# Mutating a nanobody against an Acetobacteraceae aryl-sulfate sulfotransferase

Target, aryl-sulfate sulfotransferase from Acetobacteraceae bacterium (possibly a single domain): MPFSKKKGGNASHLQKRSLSISGHATSIALEKEFWDILESAAQRKKIALSKFISNIDSHQREGRPLTSTLRLKALEEAFLSANKHTSLGKYES

Starting nanobody, numbered sequentially along its chain: QVQLVESGGGLVQAGGSLRLSCAASGSLSHVISIGWYRQAPGKQRELVAAIFVFDVIAYADSVKGRFTLSRDNAKNTVYLQMNSLKPEDTAVYYCNVKKKTEYWGQGTQVTVSS

Co-folded model of the target and the binder:
Amino acid sequence: MPFSKKKGGNASHLQKRSLSISGHATSIALEKEFWDILESAAQRKKIALSKFISNIDSHQREGRPLTSTLRLKALEEAFLSANKHTSLGKYES
Amino acid sequence: QVQLVESGGGLVQAGGSLRLSCAASGSLSHVISIGWYRQAPGKQRELVAAIFVFDVIAYADSVKGRFTLSRDNAKNTVYLQMNSLKPEDTAVYYCNVKKKTEYWGQGTQVTVSS
Repeated sequence: MPFSKKKGGNASHLQKRSLSISGHATSIALEKEFWDILESAAQRKKIALSKFISNIDSHQREGRPLTSTLRLKALEEAFLSANKHTSLGKYES
Repeated sequence: QVQLVESGGGLVQAGGSLRLSCAASGSLSHVISIGWYRQAPGKQRELVAAIFVFDVIAYADSVKGRFTLSRDNAKNTVYLQMNSLKPEDTAVYYCNVKKKTEYWGQGTQVTVSS
């Protein structure tokens, strides 16, 4: 994490949220920066955050923790967002 | 609110080196990424290099092996070491910080002559 806080940890404080995921109340704890990425991604797709996360969860077949999958998805979204400023010739349809 | 000040740009001969600096101030909690973009005249702005959460660094293919992104957390500064510069690296280079919102520096000109 760039410019992370001094001693006591490199990670931001975990933020816990209770969300309805595929009909179940689920408690998820992620660092604020990951929540911010996931929220921005859901907003770009024009869907609710809980629905965005439900879609991710429904494609997860193994016993992998949802938090691990969400962090990986958030990283992917951050890379894609960073590359949206790249030349259109490389990524046009 | 984040403020970004770039420095280190200038005119350099092909094959030469420059080091860009970006000093960041203000609220630096919860940064998603920090890095450099560039824009040549008549072209779209493109990612050059950025540090993301978990200290993952990404480089544009065109600069891999020539440019190195580093940081000094004590000074809240990131550096772009640019080696083996080519005329096609000529552009305005912008420091960028992404949080919930996005912040840009004013830019610094890099001109690489043949």

All structures and binding effects here came from computation, not measurement.

## Round 1: F to G at position 54, N to F at position 96

The binder's F54, in CDR2, lay against target F34 and R71, while N96, in CDR3, had no lasting contact. Carrying G54 and F96, the binder formed a much stronger predicted interaction than the starting design and became the reference.

G54 only grazed target F34, and F96 made no consistent contact. The pose shifted: binder V53 reached target I37, and Q44 replaced Y37 against target H85. Removing the ring at 54 may have let the binder settle better, but neither mutation was tested alone.

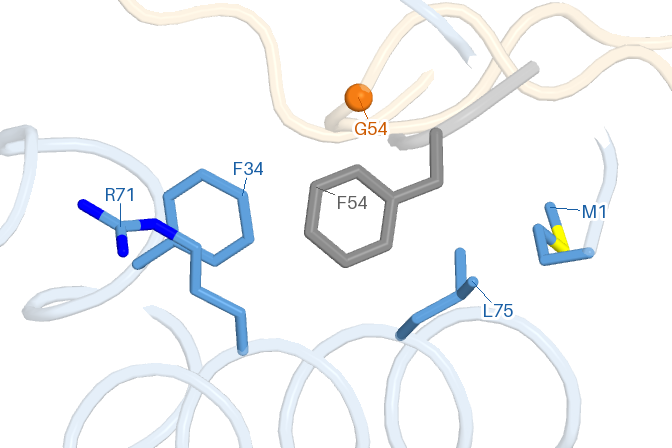
F to G at position 54 near target F34, R71 and L75, with the old side chain gray, the new one orange and target residues blue. Only one of the repeated predictions is pictured each time, with dashes for its possible hydrogen bonds; the description keeps to bonds found in a majority of the models.

## Round 2: Y to F at position 59, K to Q at position 98

Neither Y59 in the binder's CDR2 nor K98 in CDR3 held onto the target. With F59 and Q98, the interaction was predicted to be favoured, and both were carried forward.

Q98 hydrogen-bonded to target S81, while F59 remained unengaged. In another pose shift, binder I32 met target D36 and A78, Y37 returned to target H85, and the previous round's new V53 and Q44 contacts disappeared. A neutral amide pairing with the serine hydroxyl plausibly helped, though F59 may have contributed indirectly.

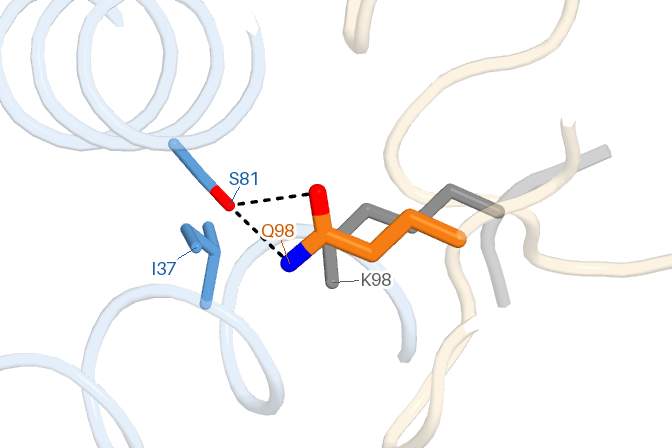
K to Q at position 98, with target I37 and S81.

## Round 3: S to R at position 29, F to H at position 96

Binder S29, in CDR1, made no regular contact, whereas F96 now rested against target H85. The predicted effect of R29 and H96 was weaker binding, so the reference stayed.

R29 found no partner, and H96 lost the contact with target H85. The smaller, more polar ring may have covered that histidine less well.

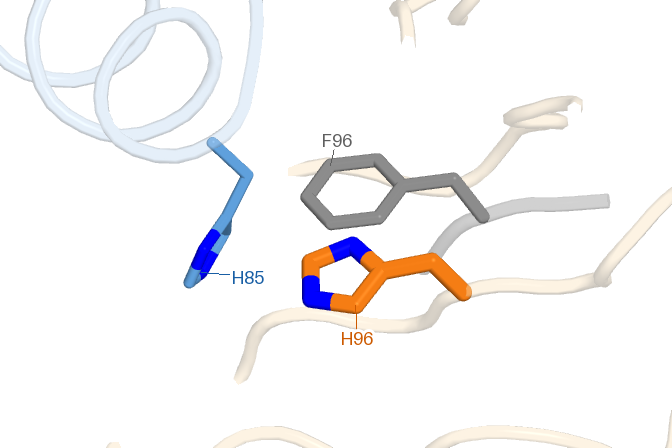
F to H at position 96, with target H85.

## Round 4: H to R at position 30, F to I at position 52

The binder's H30, in CDR1, touched target K32 and E33 and hydrogen-bonded to the latter. F52, in CDR2, covered target L75, A78, F79 and A82. The R30/I52 variant was predicted to be a far worse binder than the reference and was dropped.

No reliable pose emerged. Isoleucine might have lacked the broad face needed for that hydrophobic helix surface, or arginine might have been repelled by target K32.

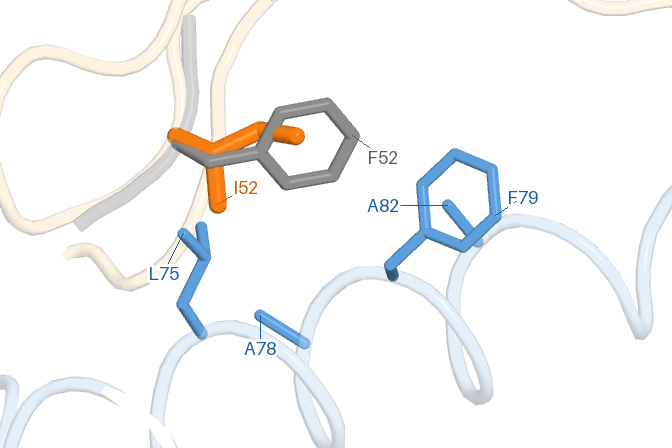
F to I at position 52, overlaid on the reference pose, with target L75, A78, F79 and A82.

## Round 5: V to I at position 53, K to R at position 100

Binder V53, in CDR2, nestled among target E33, F34 and L75. K100, in CDR3, touched target D36, close to the like-charged target K32. Adding I53 and R100 was expected to weaken binding, and the pair was not kept.

I53 additionally reached target A74 and A78, and R100 formed salt bridges with target D36 and E39 while staying near K32. Binder V56 and E102 also gained contacts. These additions did not explain the decline.

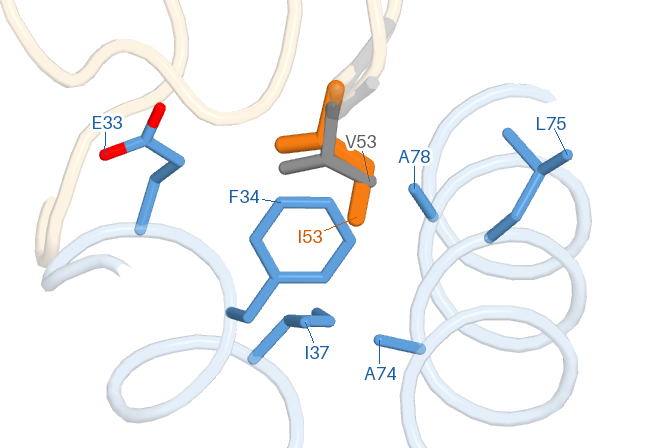
V to I at position 53, with target E33, F34, A74, L75 and A78.

## Round 6: V to R at position 31, F to D at position 96

The binder's V31, in CDR1, just brushed target E33, and F96 lay on target H85. R31 with D96 likely disfavoured complex formation strongly, leaving the reference in place.

The binder could not be placed with confidence. Both mutations exchanged hydrophobic groups for charges, which are costly to shield from water. As in round 3, losing the phenyl ring at 96 may have mattered.

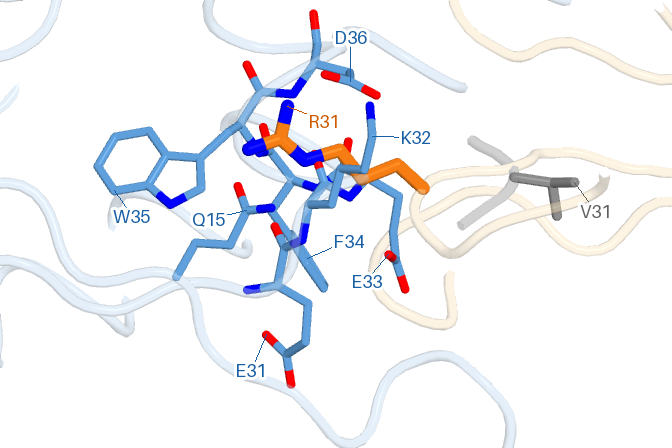
V to R at position 31, overlaid on the reference pose, near target E31, K32, E33 and D36.

## Round 7: F to W at position 52, E to Y at position 102

Binder F52 spanned the target's L75 to A82 patch, and E102, in CDR3, hydrogen-bonded to target H85. Carrying W52 and Y102, the binder formed a far weaker predicted interaction than the reference and was set aside.

Its pose was uncertain. The indole may have been too bulky for the patch, or tyrosine may have disrupted the bond to target H85.

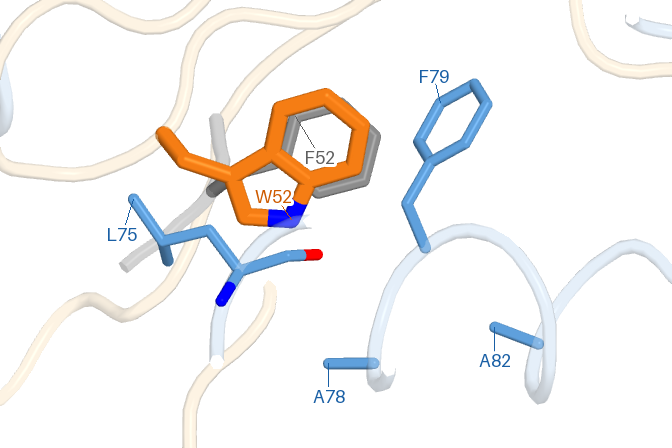
F to W at position 52, with target L75, A78, F79 and A82.

## Round 8: V to I at position 31, E to D at position 102

The binder's V31 lightly touched target E33, while E102 bonded to target H85. Under the I31/D102 variant, the modelled interaction was strongly disfavoured, and the reference held.

Both new residues kept their predecessors' contacts. Binder K100 gained a salt bridge to target E39 and moved away from target K32, while binder I32 lost target D36. These small changes hardly accounted for so large a drop.

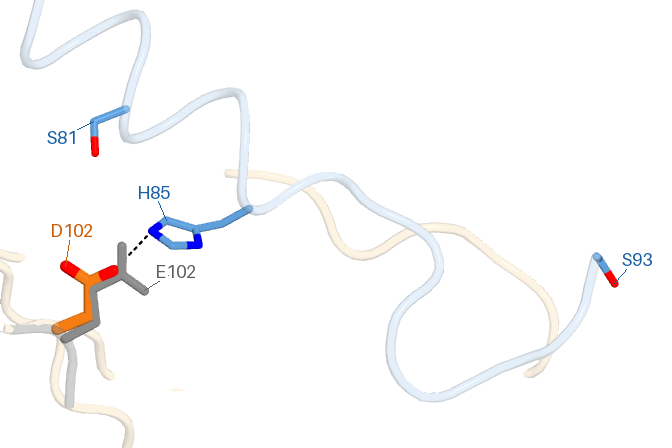
E to D at position 102, with target S81 and H85.

## Round 9: V to I at position 53, D to G at position 55

Binder V53 sat against target E33, F34 and L75, and D55, also in CDR2, had no stable partner. The computed effect of I53 and G55 was neither stronger nor weaker binding, so the reference was retained.

I53 added target A74, and G55 stayed out of contact. Isoleucine appeared tolerable here, which cast suspicion on R100 in round 5.

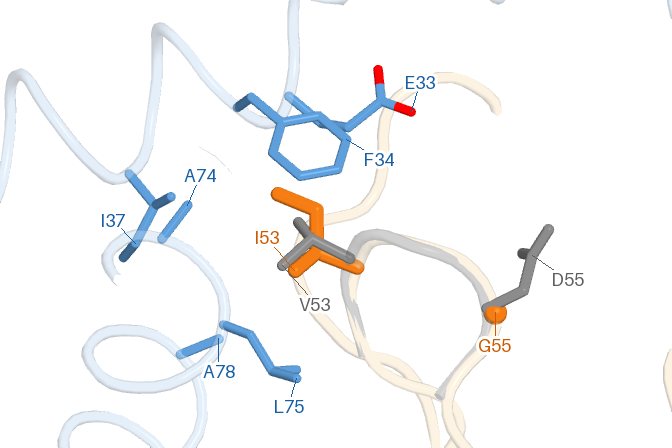
V to I at position 53 and D to G at position 55, with target E33, F34, A74 and L75.

## Round 10: V to T at position 53, G to Q at position 54

The binder's V53 contacted target E33, F34 and L75, while G54 skimmed F34. The T53/Q54 variant was computed to bind much worse than the reference and was discarded.

There was no dependable pose. Threonine may have put a hydroxyl on a largely hydrophobic surface, and glutamine restored bulk where glycine perhaps left necessary room.

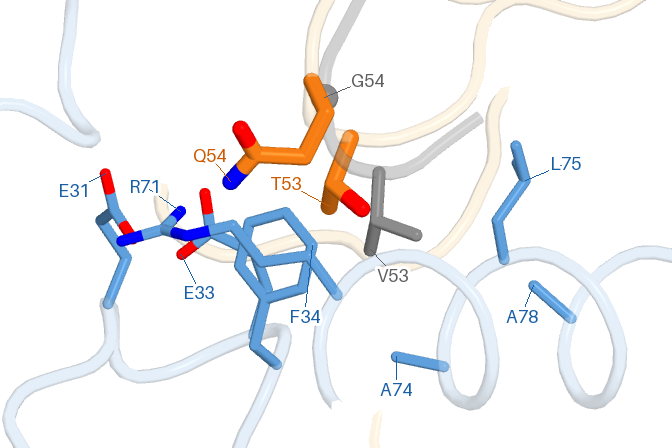
V to T at position 53 and G to Q at position 54, overlaid on the reference pose, with target E33, F34, R71 and L75.

## Round 11: H to N at position 30, F to L at position 96

Binder H30 engaged target K32 and E33, and F96 touched target H85. Adding N30 and L96 was expected to weaken binding greatly, so neither was adopted.

The pose was again unresolved. Asparagine might have been too short to bond to target E33, and leucine, although hydrophobic, offered target H85 no aromatic face.

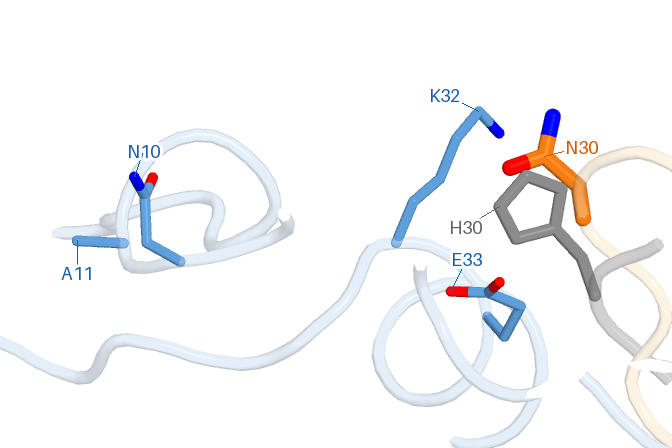
H to N at position 30, with target K32 and E33.

## Round 12: H to Q at position 30, F to W at position 52

The binder's H30 hydrogen-bonded to target E33, and F52 lay along target L75, A78, F79 and A82. Q30 with W52 likely disfavoured complex formation severely, and the reference was unchanged.

No convincing placement was found. W52 had now fared poorly with two different partners, as expected if it were oversized, though losing the histidine ring could also have been responsible.

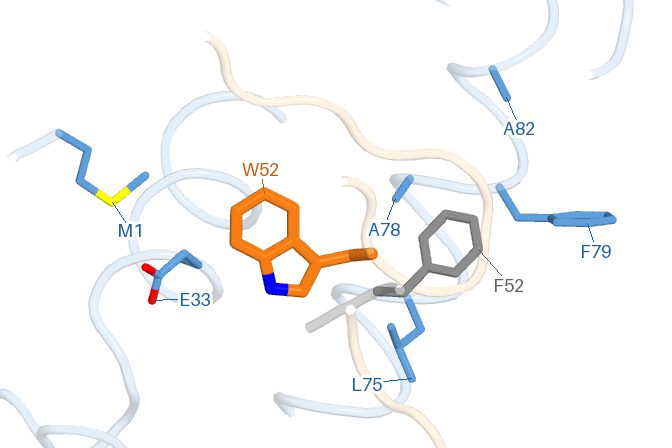
F to W at position 52, with target L75, A78, F79 and A82.

## Round 13: S to N at position 33, V to I at position 53

Binder S33, in CDR1, had no persistent contact, and V53 touched target E33, F34 and L75. Carrying N33 and I53, the binder formed a stronger predicted interaction and became the new reference.

N33 hydrogen-bonded to the backbone of target A78, and I53 extended to target A74 and A78. Binder Q44 gained target S87, while F52 lost target L75. Since I53 had brought no improvement in earlier pairings, the longer reach of asparagine was the likelier cause, alone or together with I53.

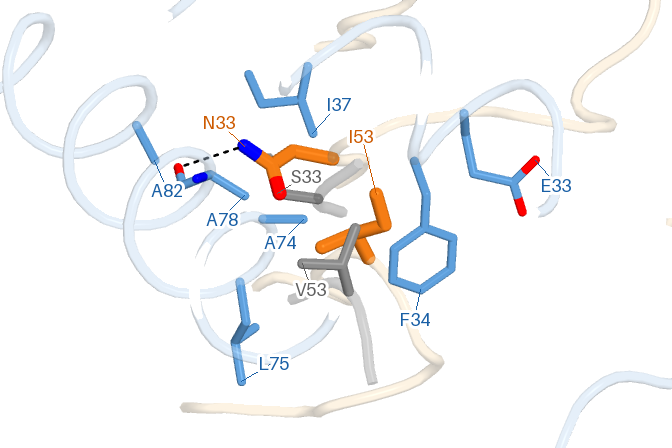
S to N at position 33 and V to I at position 53, with target E33, F34, A74, L75 and A78.

## Round 14: I to L at position 53, G to D at position 54

The binder's I53 bridged target E33, F34, A74, L75 and A78, with G54 at the edge of F34. Under the L53/D54 variant, the predicted interaction was heavily disfavoured, and the reference stood.

No trustworthy pose resulted. Aspartate may have crowded position 54 and brought negative charge near target E33, although leucine's different branching could also have hurt.

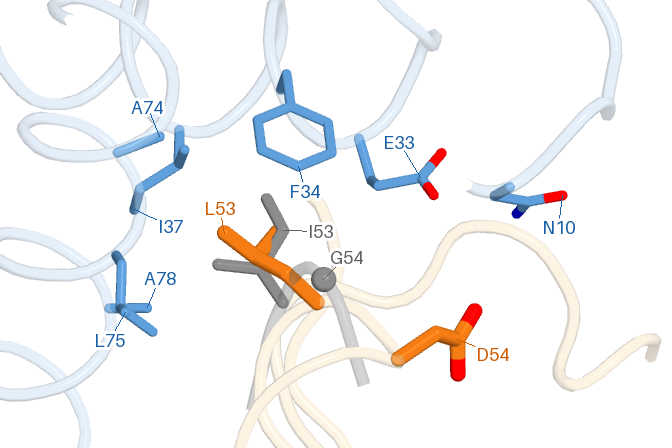
I to L at position 53 and G to D at position 54, overlaid on the reference pose, with target E33, F34, L75 and A78.

## Round 15: I to V at position 53, G to R at position 54

Binder I53 joined the target's two helical patches, and G54 grazed target F34. The predicted effect of V53 and R54 was much weaker binding, so they were not carried forward.

R54 touched target F34 and formed a salt bridge with target E31, but approached the positive target R71. The pose shifted, V53 kept only target E33 and F34, and binder H30 and I32 lost contacts, despite gains by F52 and A58. Valine had served in earlier references, so arginine's bulk seemed the likelier problem.

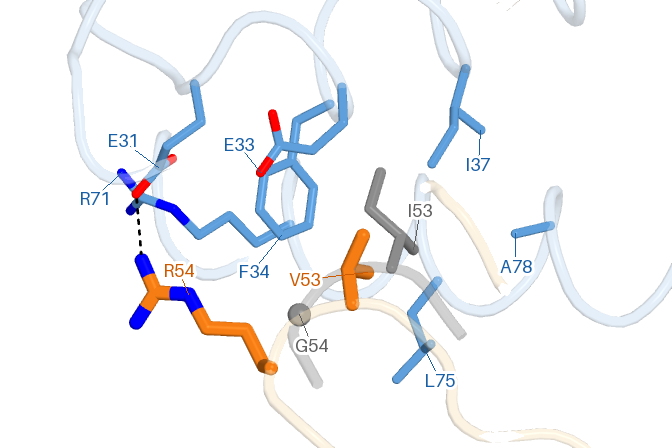
I to V at position 53 and G to R at position 54, with target E31, E33, F34 and R71.

## Round 16: I to L at position 53, E to R at position 102

The binder's I53 lay between target F34 and L75 and their neighbours. E102 touched and hydrogen-bonded to target H85, and now formed a salt bridge with target K84. The L53/R102 variant was predicted to be a worse binder than the reference and was not kept.

L53 preserved the isoleucine's contacts. R102 hydrogen-bonded to target S81 and H85 but lacked the salt bridge. The pose shifted, with binder R45 losing target H85, I32 losing target A78 and V56 gaining target F79. Reversing the charge near target K84 was a plausible cause.

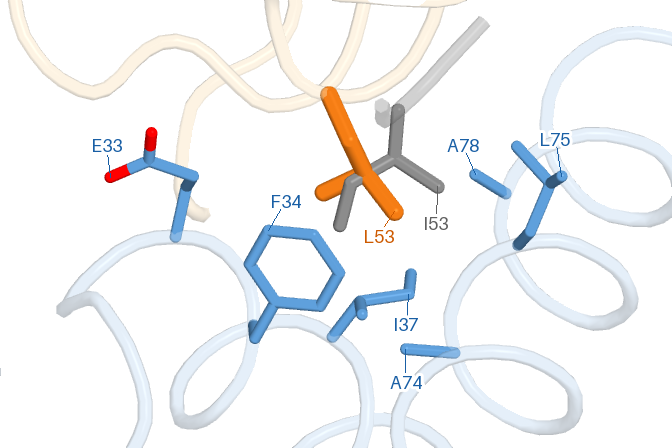
I to L at position 53, with target E33, F34, A74, L75 and A78.

## What this target wants from a binder

The best design came from round 13 and carried N33, I53, G54, F59, F96 and Q98. It had a confidently modelled interface and was predicted to bind far better than the start.

Final nanobody: QVQLVESGGGLVQAGGSLRLSCAASGSLSHVINIGWYRQAPGKQRELVAAIFIGDVIAFADSVKGRFTLSRDNAKNTVYLQMNSLKPEDTAVYYCFVQKKTEYWGQGTQVTVSS

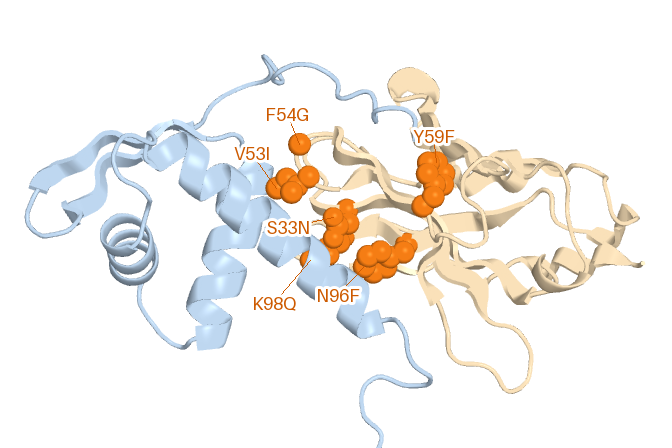
The final complex, with the target pale blue, the binder pale orange and the mutated side chains as orange spheres.

The predictions favoured a hydrophobic core of binder I32, F52 and I53 or V53 over target F34, I37 and the helix face from A74 to A82, with glycine at binder position 54. Around it they favoured well-placed polar groups: binder H30 to target E33, N33 to the target A78 backbone, Q98 to target S81, and E102 to target K84 and H85. Target H85 was also surrounded by binder F96 and framework residues Y37, R45 and W104.

The predictions argued against side chains at binder position 54, a polar residue at 53, and replacing H30, V31, F52, F96 or E102. Extra salt bridges from positions 54 and 100 did not bring better predicted binding. Because every mutation came paired with another, these preferences for individual positions remained inferences.